Designing a nanobody against a Paraburkholderia HAD domain-containing protein

The binder covers a patch of this Paraburkholderia HAD domain-containing protein where a short loop lies beside a helical stretch, a surface that mixes charged and hydrophobic side chains. Every structure and binding outcome here is computed, and none is measured.

Target sequence: MRPTDRAVVFLGFDGVLHPVGVPAVDEAFRLIENPDLFVWRRILGRLLAPYPMIRIIVSSDWRRLFDDATLIRLLAPLATRFVGVVERAKRMGSAG

Starting nanobody (VHH): QVQLAESGGGLVQPGGSLRLSCSASGGISDFFGVGWYRQAPGKQRELVASIRIFGSGKTNYADSVKGRFTISRDNVEKRVYLEMNNLKPEDTAVYYCNAFLRGRQYWGQGTQVTVSS

Computed backbone of the complex, before any changes:
């Protein structure tokens, strides 16, 4: 197996799959219907198409809101690249 | 298993103050957000305030409590607080802590707040 056969991208959602600032959840943390969410999934899929070896680890705050099954659904057409989420970060102090 | 426990409820006169605390058995650092809800007899449970734990720290408040209630979190990521000032009889309710973690909601048992002269 070549070293490049294991490439991983740490994928954020906000500003990557849709513009920064697009409203995604209401004040009760439920996902809202917003046609501006995930509008760049197809473009990202096309950019990665030449590199089928690239896998995705989700690094977005969205990993705390949803389980893996839901994150996989939100990633379509990139769903088959999903291999996990960034694990819980160590405490960073009070500035967090 | 996430276990939430509320404390700080009680009887207070109109104009008084109380501070509610919500503790989580594993701490709050993995939560997406925490909310305080309340339910008065005969009414539907309503969101009072919420705070995002990871990321922005954004807070939201129901219009009926803006300027009187403040939601916050402690430095050691164990508790979320609801500071309630200038309490009114209309604030009488059972107050519930609610947390969101990876597609699931967790609820505390509730704490009674009664505002009466």
């Amino acid at each position: 197996m070549r070293p490049t056969d294991r490439a991983v991208v740490f994928l954020g959602f906000d500003g990557v799959l849709h513009p920064v600032g697009v409203p995604a959840v209401d004040e009760a943390f439920r996902l809202i219907e917003n046609p501006d969410l995930f509008v760049w999934r197809r473009i990202l899929g096309r950019l990665l198409a030449p590199y089928p070896m690239i896998r995705i680890i989700v690094s977005s705050d969205w990993r705390r809101l949803f389980d893996d099954a839901t994150l996989i659904r939100l990633l379509a057409p990139l769903a088959t690249r999903f291999v996990g989420v960034v694990e819980r970060a160590k405490r960073m102090g009070s500035a967090g | 298993q996430v276990q939430l426990a509320e404390s700080g409820g009680g009887l207070v006169q109109p104009g008084g103050s109380l501070r509610l605390s919500c503790s989580a058995s594993g701490g709050i650092s993995d939560f997406f957000g925490v909310g305080w809800y309340r339910q008065a007899p005969g009414k539907q449970r309503e969101l009072v305030a919420s705070i995002r734990i990871f990321g922005s720290g954004k807070t939201n408040y129901a219009d009926s409590v803006k300027g009187r209630f403040t939601i916050s979190r402690d430095n050691v990521e164990k508790r979320v607080y609801l500071e309630m000032n200038n309490l009114k009889p209309e604030d009488t309710a059972v107050y519930y802590c609610n947390a969101f973690l990876r597609g699931r909601q967790y609820w505390g048992q509730g704490t009674q707040v009664t505002v009466s002269s």

Residues are numbered sequentially along each chain, not by an antibody scheme. All mutations are in the binder, and each candidate is built from and compared with the parent, the best design so far.

1. The starting design has no reliable pose, so CDR3's Phe100 has no known partner. What does Phe100→Val do? Prediction: binding is stronger, and this candidate becomes the parent. A pose emerges with Val100 resting against target Phe29. The smaller hydrophobic side chain may let CDR3 settle more easily beside that ring.

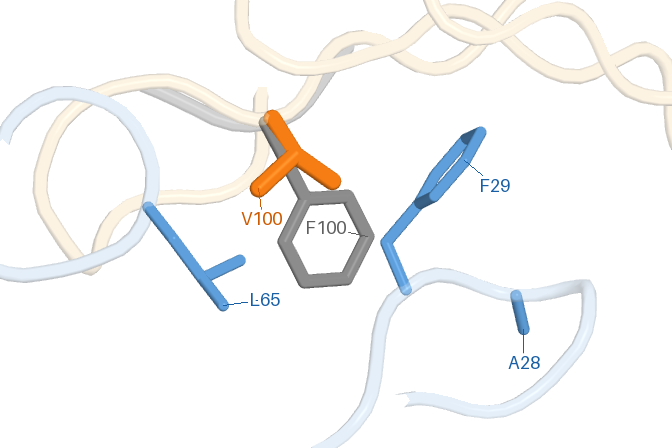
Phe100→Val with target Ala28, Phe29 and Leu65; in close-ups the old side chain is gray, the new one orange and the target's residues blue. Throughout, dashed lines are the polar contacts of just the one model drawn; some don't hold up in repeat predictions, and the text doesn't count them.

2. Val34 in CDR1 only grazes target Phe29. How does Val34→Tyr fare? Prediction: it outperforms the parent in silico and is carried forward. Tyrosine also just grazes Phe29, so the benefit is probably indirect. Binder Gly55 gains a backbone hydrogen bond to target Asp61 and Leu101 meets target Arg64, while Asp30's backbone bond to Arg64 and Arg52's salt bridge with Asp61 disappear.

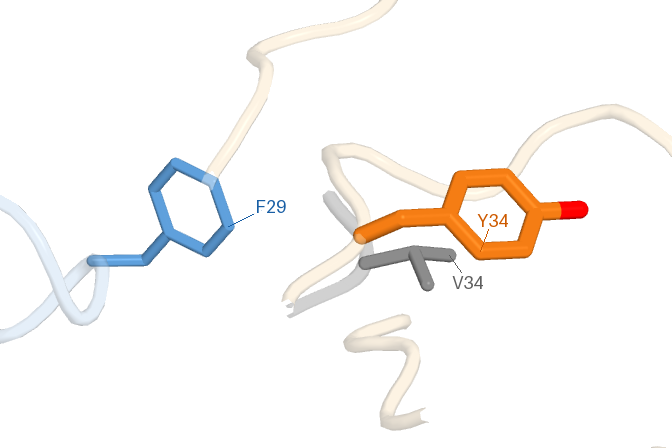
Val34→Tyr beside target Phe29.

3. Ile53 in CDR2 has no lasting target contact, and Gly103 in CDR3 bonds backbone to backbone with target Leu65. What follows from Ile53→Met with Gly103→Ser? Prediction: affinity increases, and both mutations are kept. Ser103 retains the backbone bond, lies against target Phe66 and Asp67, and hydrogen-bonds to both Asp67's side chain and its backbone. Met53 finds no steady partner, and Gly55 loses its bond. A small hydroxyl suits an aspartate neighbor, although the two mutations' effects are not separated.

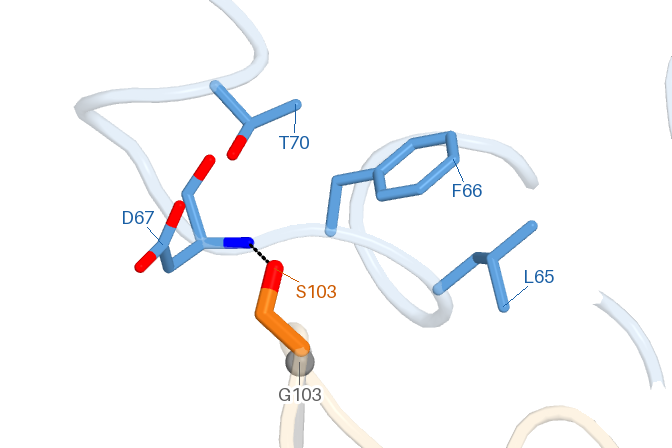
Gly103→Ser with target Leu65, Phe66, Asp67 and Thr70.

4. Phe32 in CDR1 sits against target Phe29, Arg64 and Leu65. What happens with Phe32→Gly? Prediction: binding is far weaker, and the parent stays. No dependable pose remains. In this parent the ring presumably ties the target's loop and helix into one contact patch, and nothing compensates for its removal.

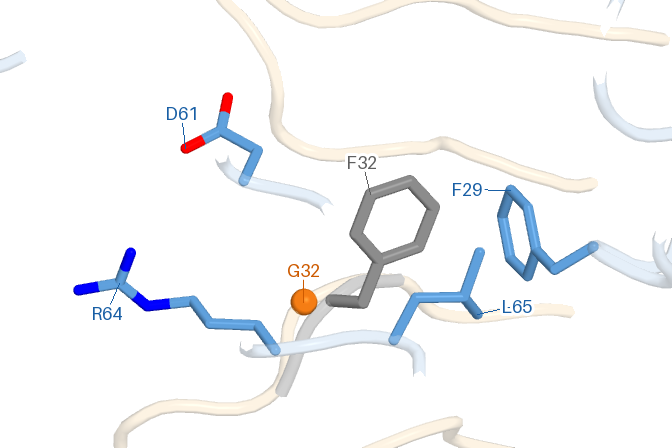
Phe32→Gly, laid onto the parent's pose, with target Phe29, Asp61, Arg64 and Leu65.

5. Next to that same ring, Gly33 brushes target Phe29. What about Phe32→Leu with Gly33→Arg? Prediction: affinity decreases sharply, and both are discarded. The binder can no longer be placed with confidence. Leucine may be a poor substitute for the flat ring, or arginine may crowd the space beside it.

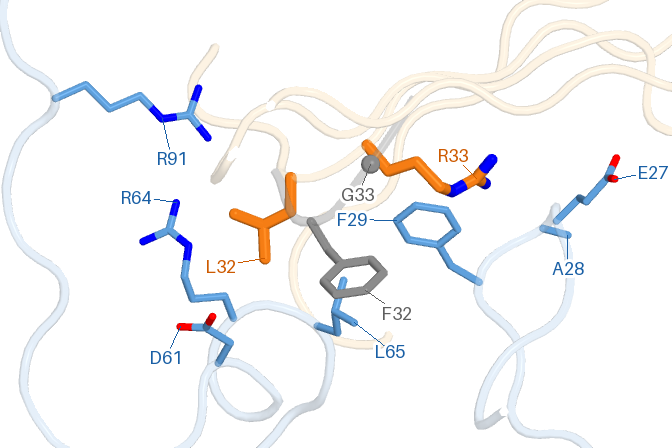
Phe32→Leu and Gly33→Arg with target residues including Phe29, Arg64 and Leu65.

6. Tyr34 skims target Phe29, while Ser103 bonds to target Leu65 and Asp67. What do the reversions Tyr34→Val and Ser103→Gly do? Prediction: the pair diminishes binding and is dropped. Val34 still skims Phe29, but Gly103 keeps only the Leu65 bond, and binder Arg102 loses its own backbone bond to Leu65. New CDR1 backbone bonds to target Arg64 apparently do not compensate. This fits a useful role for the serine hydroxyl without isolating it.

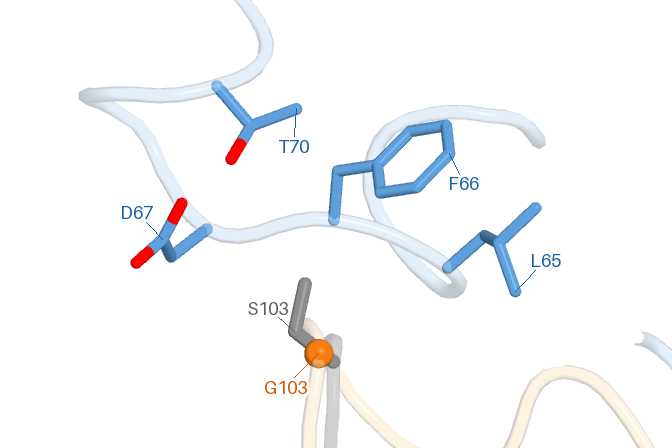
Ser103→Gly with target Leu65, Phe66, Asp67 and Thr70.

7. Gln105 in CDR3 has no regular partner on the target. How does Gln105→Asn compare? Prediction: affinity is essentially unchanged, so the parent stays. Asparagine makes no steady contact either, and shortening an amide away from the interface probably matters little.

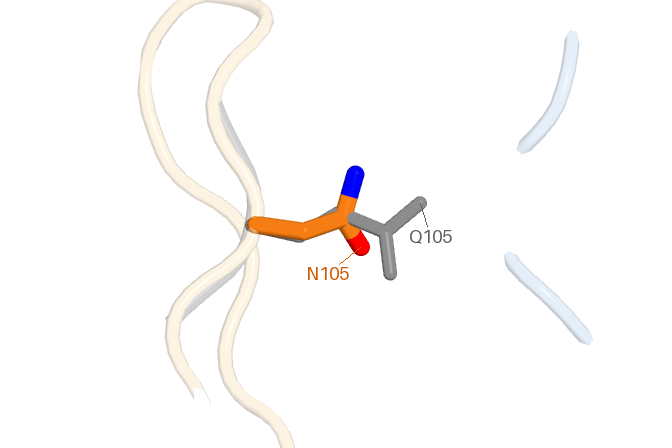
Gln105→Asn, with no target residue close enough to be drawn.

8. Binder Ser29 in CDR1 has no steady target contact, and Ile51 in CDR2 lightly touches target Phe29. What comes of Ser29→Tyr with Ile51→Trp? Prediction: the candidate underperforms badly in silico and is set aside. Its pose is unreliable. Position 51 usually points into a nanobody's core, where tryptophan could distort CDR2, but the tyrosine may share the blame.

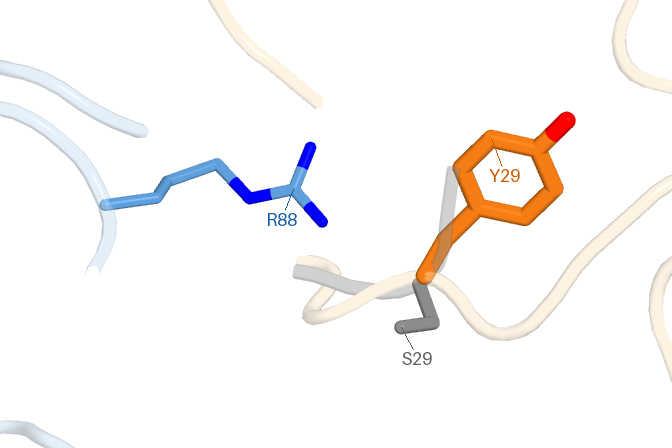
Ser29→Tyr, laid onto the parent's pose, with target Arg88.

9. Ile51 lies at the edge of target Phe29, and Ser103 nestles against target Leu65, Phe66 and Asp67. What is the effect of Ile51→Glu with Ser103→Phe? Prediction: binding is much weaker, and neither is kept. No trustworthy pose is found. Glutamate may bury a charge, while phenylalanine replaces a hydrogen-bonding hydroxyl with bulk; either could be enough.

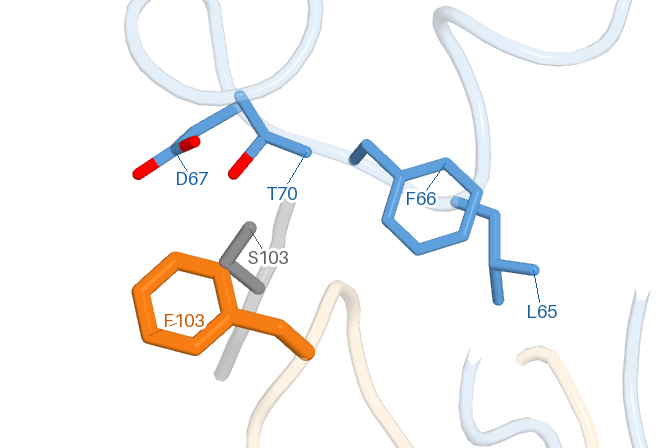
Ser103→Phe with target Leu65, Phe66, Asp67 and Thr70.

10. Tyr34 grazes target Phe29, and Leu101 in CDR3 leans on target Arg64. Where do Tyr34→Ile and Leu101→Met leave the design? Prediction: binding is about the same, and the parent is retained. Ile34 still grazes Phe29, and Met101 only brushes target Arg64 and Leu65. Meanwhile the backbones of binder Ser29 and Phe31 bond to Arg64, and Phe32 reaches target Val25. Gains and losses may cancel, and tyrosine seems not to be essential at 34.

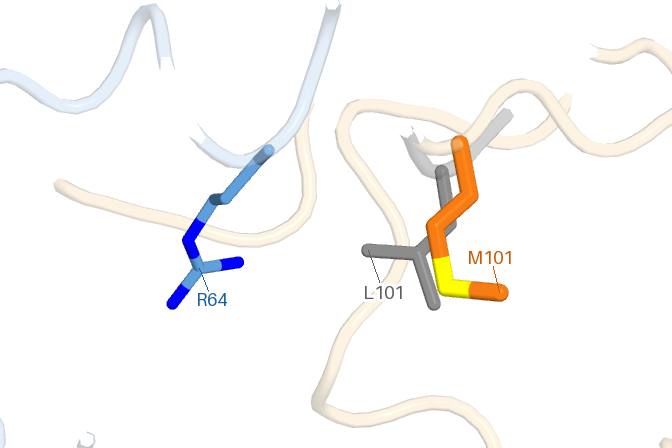
Leu101→Met beside target Arg64.

11. Phe32 contacts target Phe29, Arg64 and Leu65, and Leu101 also touches Arg64. What happens with Phe32→Leu and Leu101→Ile? Prediction: affinity decreases steeply, so both are rejected. The complex has no well-defined arrangement. Both side chains remain hydrophobic, which suggests that shape matters around Arg64, though neither mutation is tested alone.

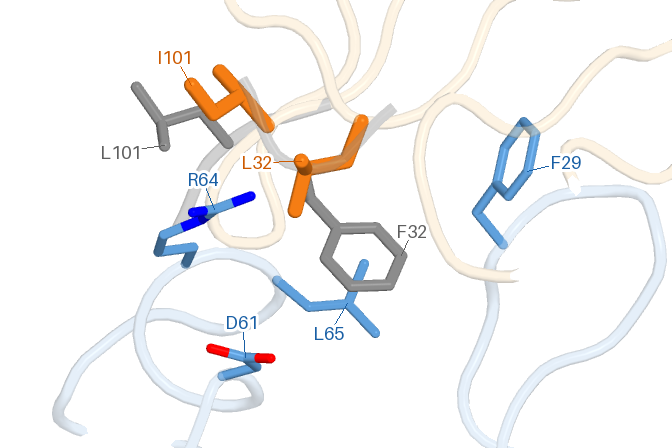
Phe32→Leu and Leu101→Ile with target Phe29, Asp61, Arg64 and Leu65.

12. Phe54 in CDR2 lies against target Arg64, while Tyr34 skims target Phe29. How do Tyr34→Lys and Phe54→Leu fare? Prediction: together they greatly diminish binding and are not kept. The pose becomes uncertain. Leucine lacks an aromatic face to offer arginine, and lysine puts a charge at a position normally buried in the nanobody fold. Either explanation is plausible.

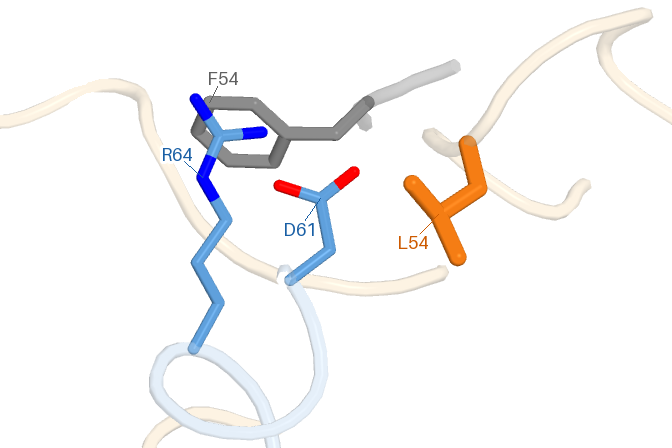
Phe54→Leu with target Asp61 and Arg64.

13. Binder Ser29 has no fixed partner, and Val100 rests on target Phe29. What do Ser29→Thr and Val100→Phe bring? Prediction: binding is weaker, and the parent stands. Thr29 stays unengaged, while Phe100 touches target Leu65 as well as Phe29. More contact need not mean a better fit: as in the first candidate, valine appears the better size, although threonine's effect is not separated.

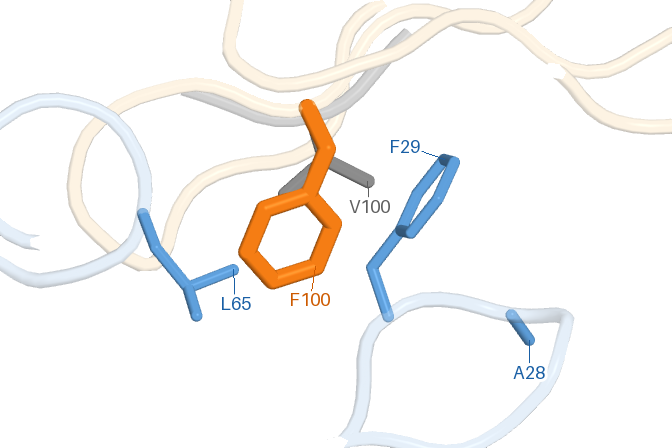
Val100→Phe with target Ala28, Phe29 and Leu65.

14. Gly33 brushes target Phe29, and Leu101 meets target Arg64. What results from Gly33→Asn with Leu101→Ile? Prediction: this candidate falls far below the parent in silico and is dropped. No convincing pose survives. Asparagine may crowd a tight spot, or isoleucine's branching near the backbone may disturb CDR3.

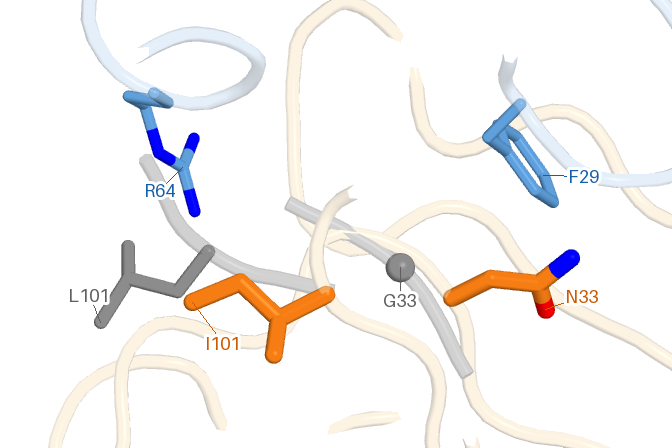
Gly33→Asn and Leu101→Ile with target Phe29 and Arg64.

15. Phe32 touches target Phe29, Arg64 and Leu65, and Arg52 in CDR2 also lies on Phe29. What about Phe32→Gly with Arg52→Leu? Prediction: affinity increases, and this becomes the parent. Gly32 bonds backbone to backbone with Arg64, and Leu52 takes over the Phe29 contact. Binder Asp30 gains a salt bridge with target Arg63, plus a backbone bond and packing with Arg64. Several contacts lapse, including Phe54's with Arg64 and Val100's with Phe29. Since Gly32 alone fares so poorly, Leu52 makes the difference in that setting, though it is never tried by itself. Perhaps a neutral hydrophobe on Phe29 lets the flexible CDR1 approach the target's arginines.

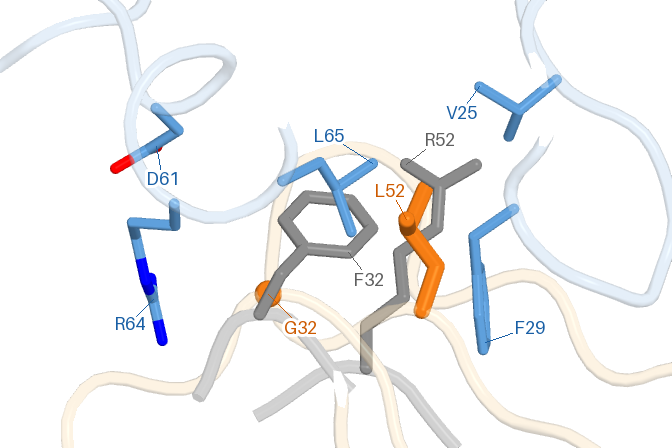
Phe32→Gly and Arg52→Leu with target Val25, Phe29, Asp61, Arg64 and Leu65.

16. Gly33 now lightly touches target Phe29 and Leu65. What does Gly33→Met do? Prediction: binding is far weaker, and glycine stays. Methionine presses against both residues and contacts appear elsewhere, but Asp30 loses its salt bridge with target Arg63, Phe54 leaves target Trp62, and Arg102 loses its backbone bond to Leu65. The side chain probably wedges the binder out of position, consistent with the poor showing of the arginine and asparagine candidates here.

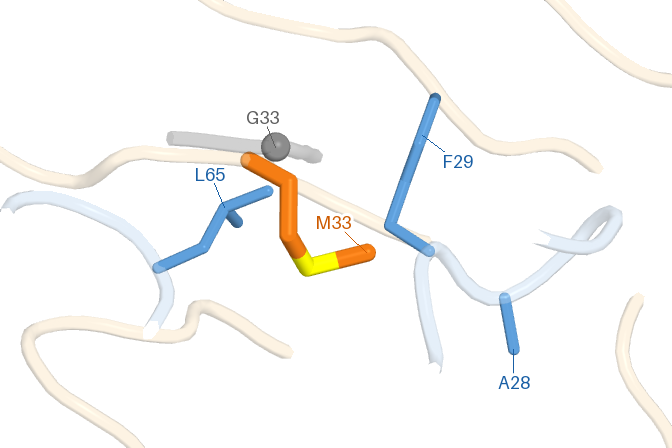
Gly33→Met with target Ala28, Phe29 and Leu65.

17. Ser50 in CDR2 bonds to the backbone of target Glu27 and touches target Phe29, while Phe54 lies against target Asp61, Trp62 and Leu65. How do Ser50→Asn and Phe54→Tyr compare? Prediction: the candidate underperforms in silico, so the parent stays. Asn50 preserves serine's contacts, but Tyr54 loses Trp62, and Ser103 loses its bond to the side chain of target Asp67. The added hydroxyl may sit poorly in a largely hydrophobic spot, though asparagine could contribute.

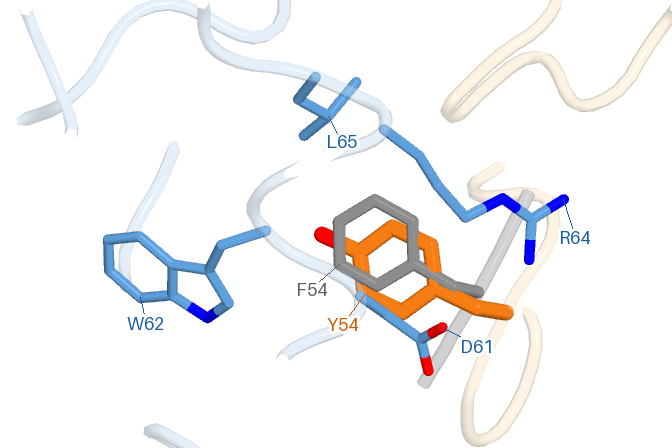
Phe54→Tyr with target Asp61, Trp62, Arg64 and Leu65.

The best design overall is candidate 15, which carries Phe32→Gly, Val34→Tyr, Arg52→Leu, Ile53→Met, Phe100→Val and Gly103→Ser. Its predicted binding is far stronger than the starting design's, and its modelled interface is moderately confident.

Final sequence: QVQLAESGGGLVQPGGSLRLSCSASGGISDFGGYGWYRQAPGKQRELVASILMFGSGKTNYADSVKGRFTISRDNVEKRVYLEMNNLKPEDTAVYYCNAVLRSRQYWGQGTQVTVSS

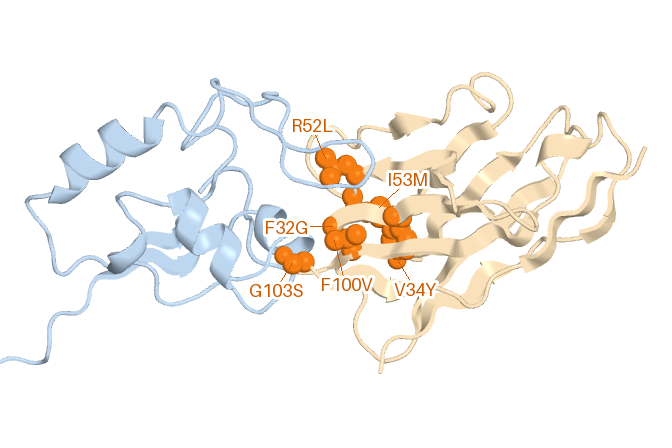
The whole final complex, with the target pale blue, the binder pale orange and side chains that differ from the start as orange spheres.

What does this target want from a binder? The predictions favor hydrogen bonds and complementary charges along its stretch from Arg63 to Asp68. Binder Asp30 pairs with target Arg63 and Arg64, and the backbones of binder residues 30 to 32 bond to Arg64. In CDR3, Arg102 bonds to the target's backbone and pairs with target Asp68, while small, polar Ser103 engages target Leu65 and Asp67.

Around these bonds, the predictions favor hydrophobic side chains of the right size: Leu52 on target Phe29, Val100 on Leu65, Leu101 along Arg64, and Phe54 against Asp61, Trp62 and Leu65. Binder Ser50, with framework Leu47 and Asn60, holds target Glu27.

The predictions argue against adding a side chain at binder position 33, restoring phenylalanine at 100, or removing the ring at 32 while Arg52 remains. Less certainly, because these mutations come only in pairs, they disfavor bulk or charge at 51, lysine at 34, isoleucine at 101, a large ring at 103 and replacing Phe54.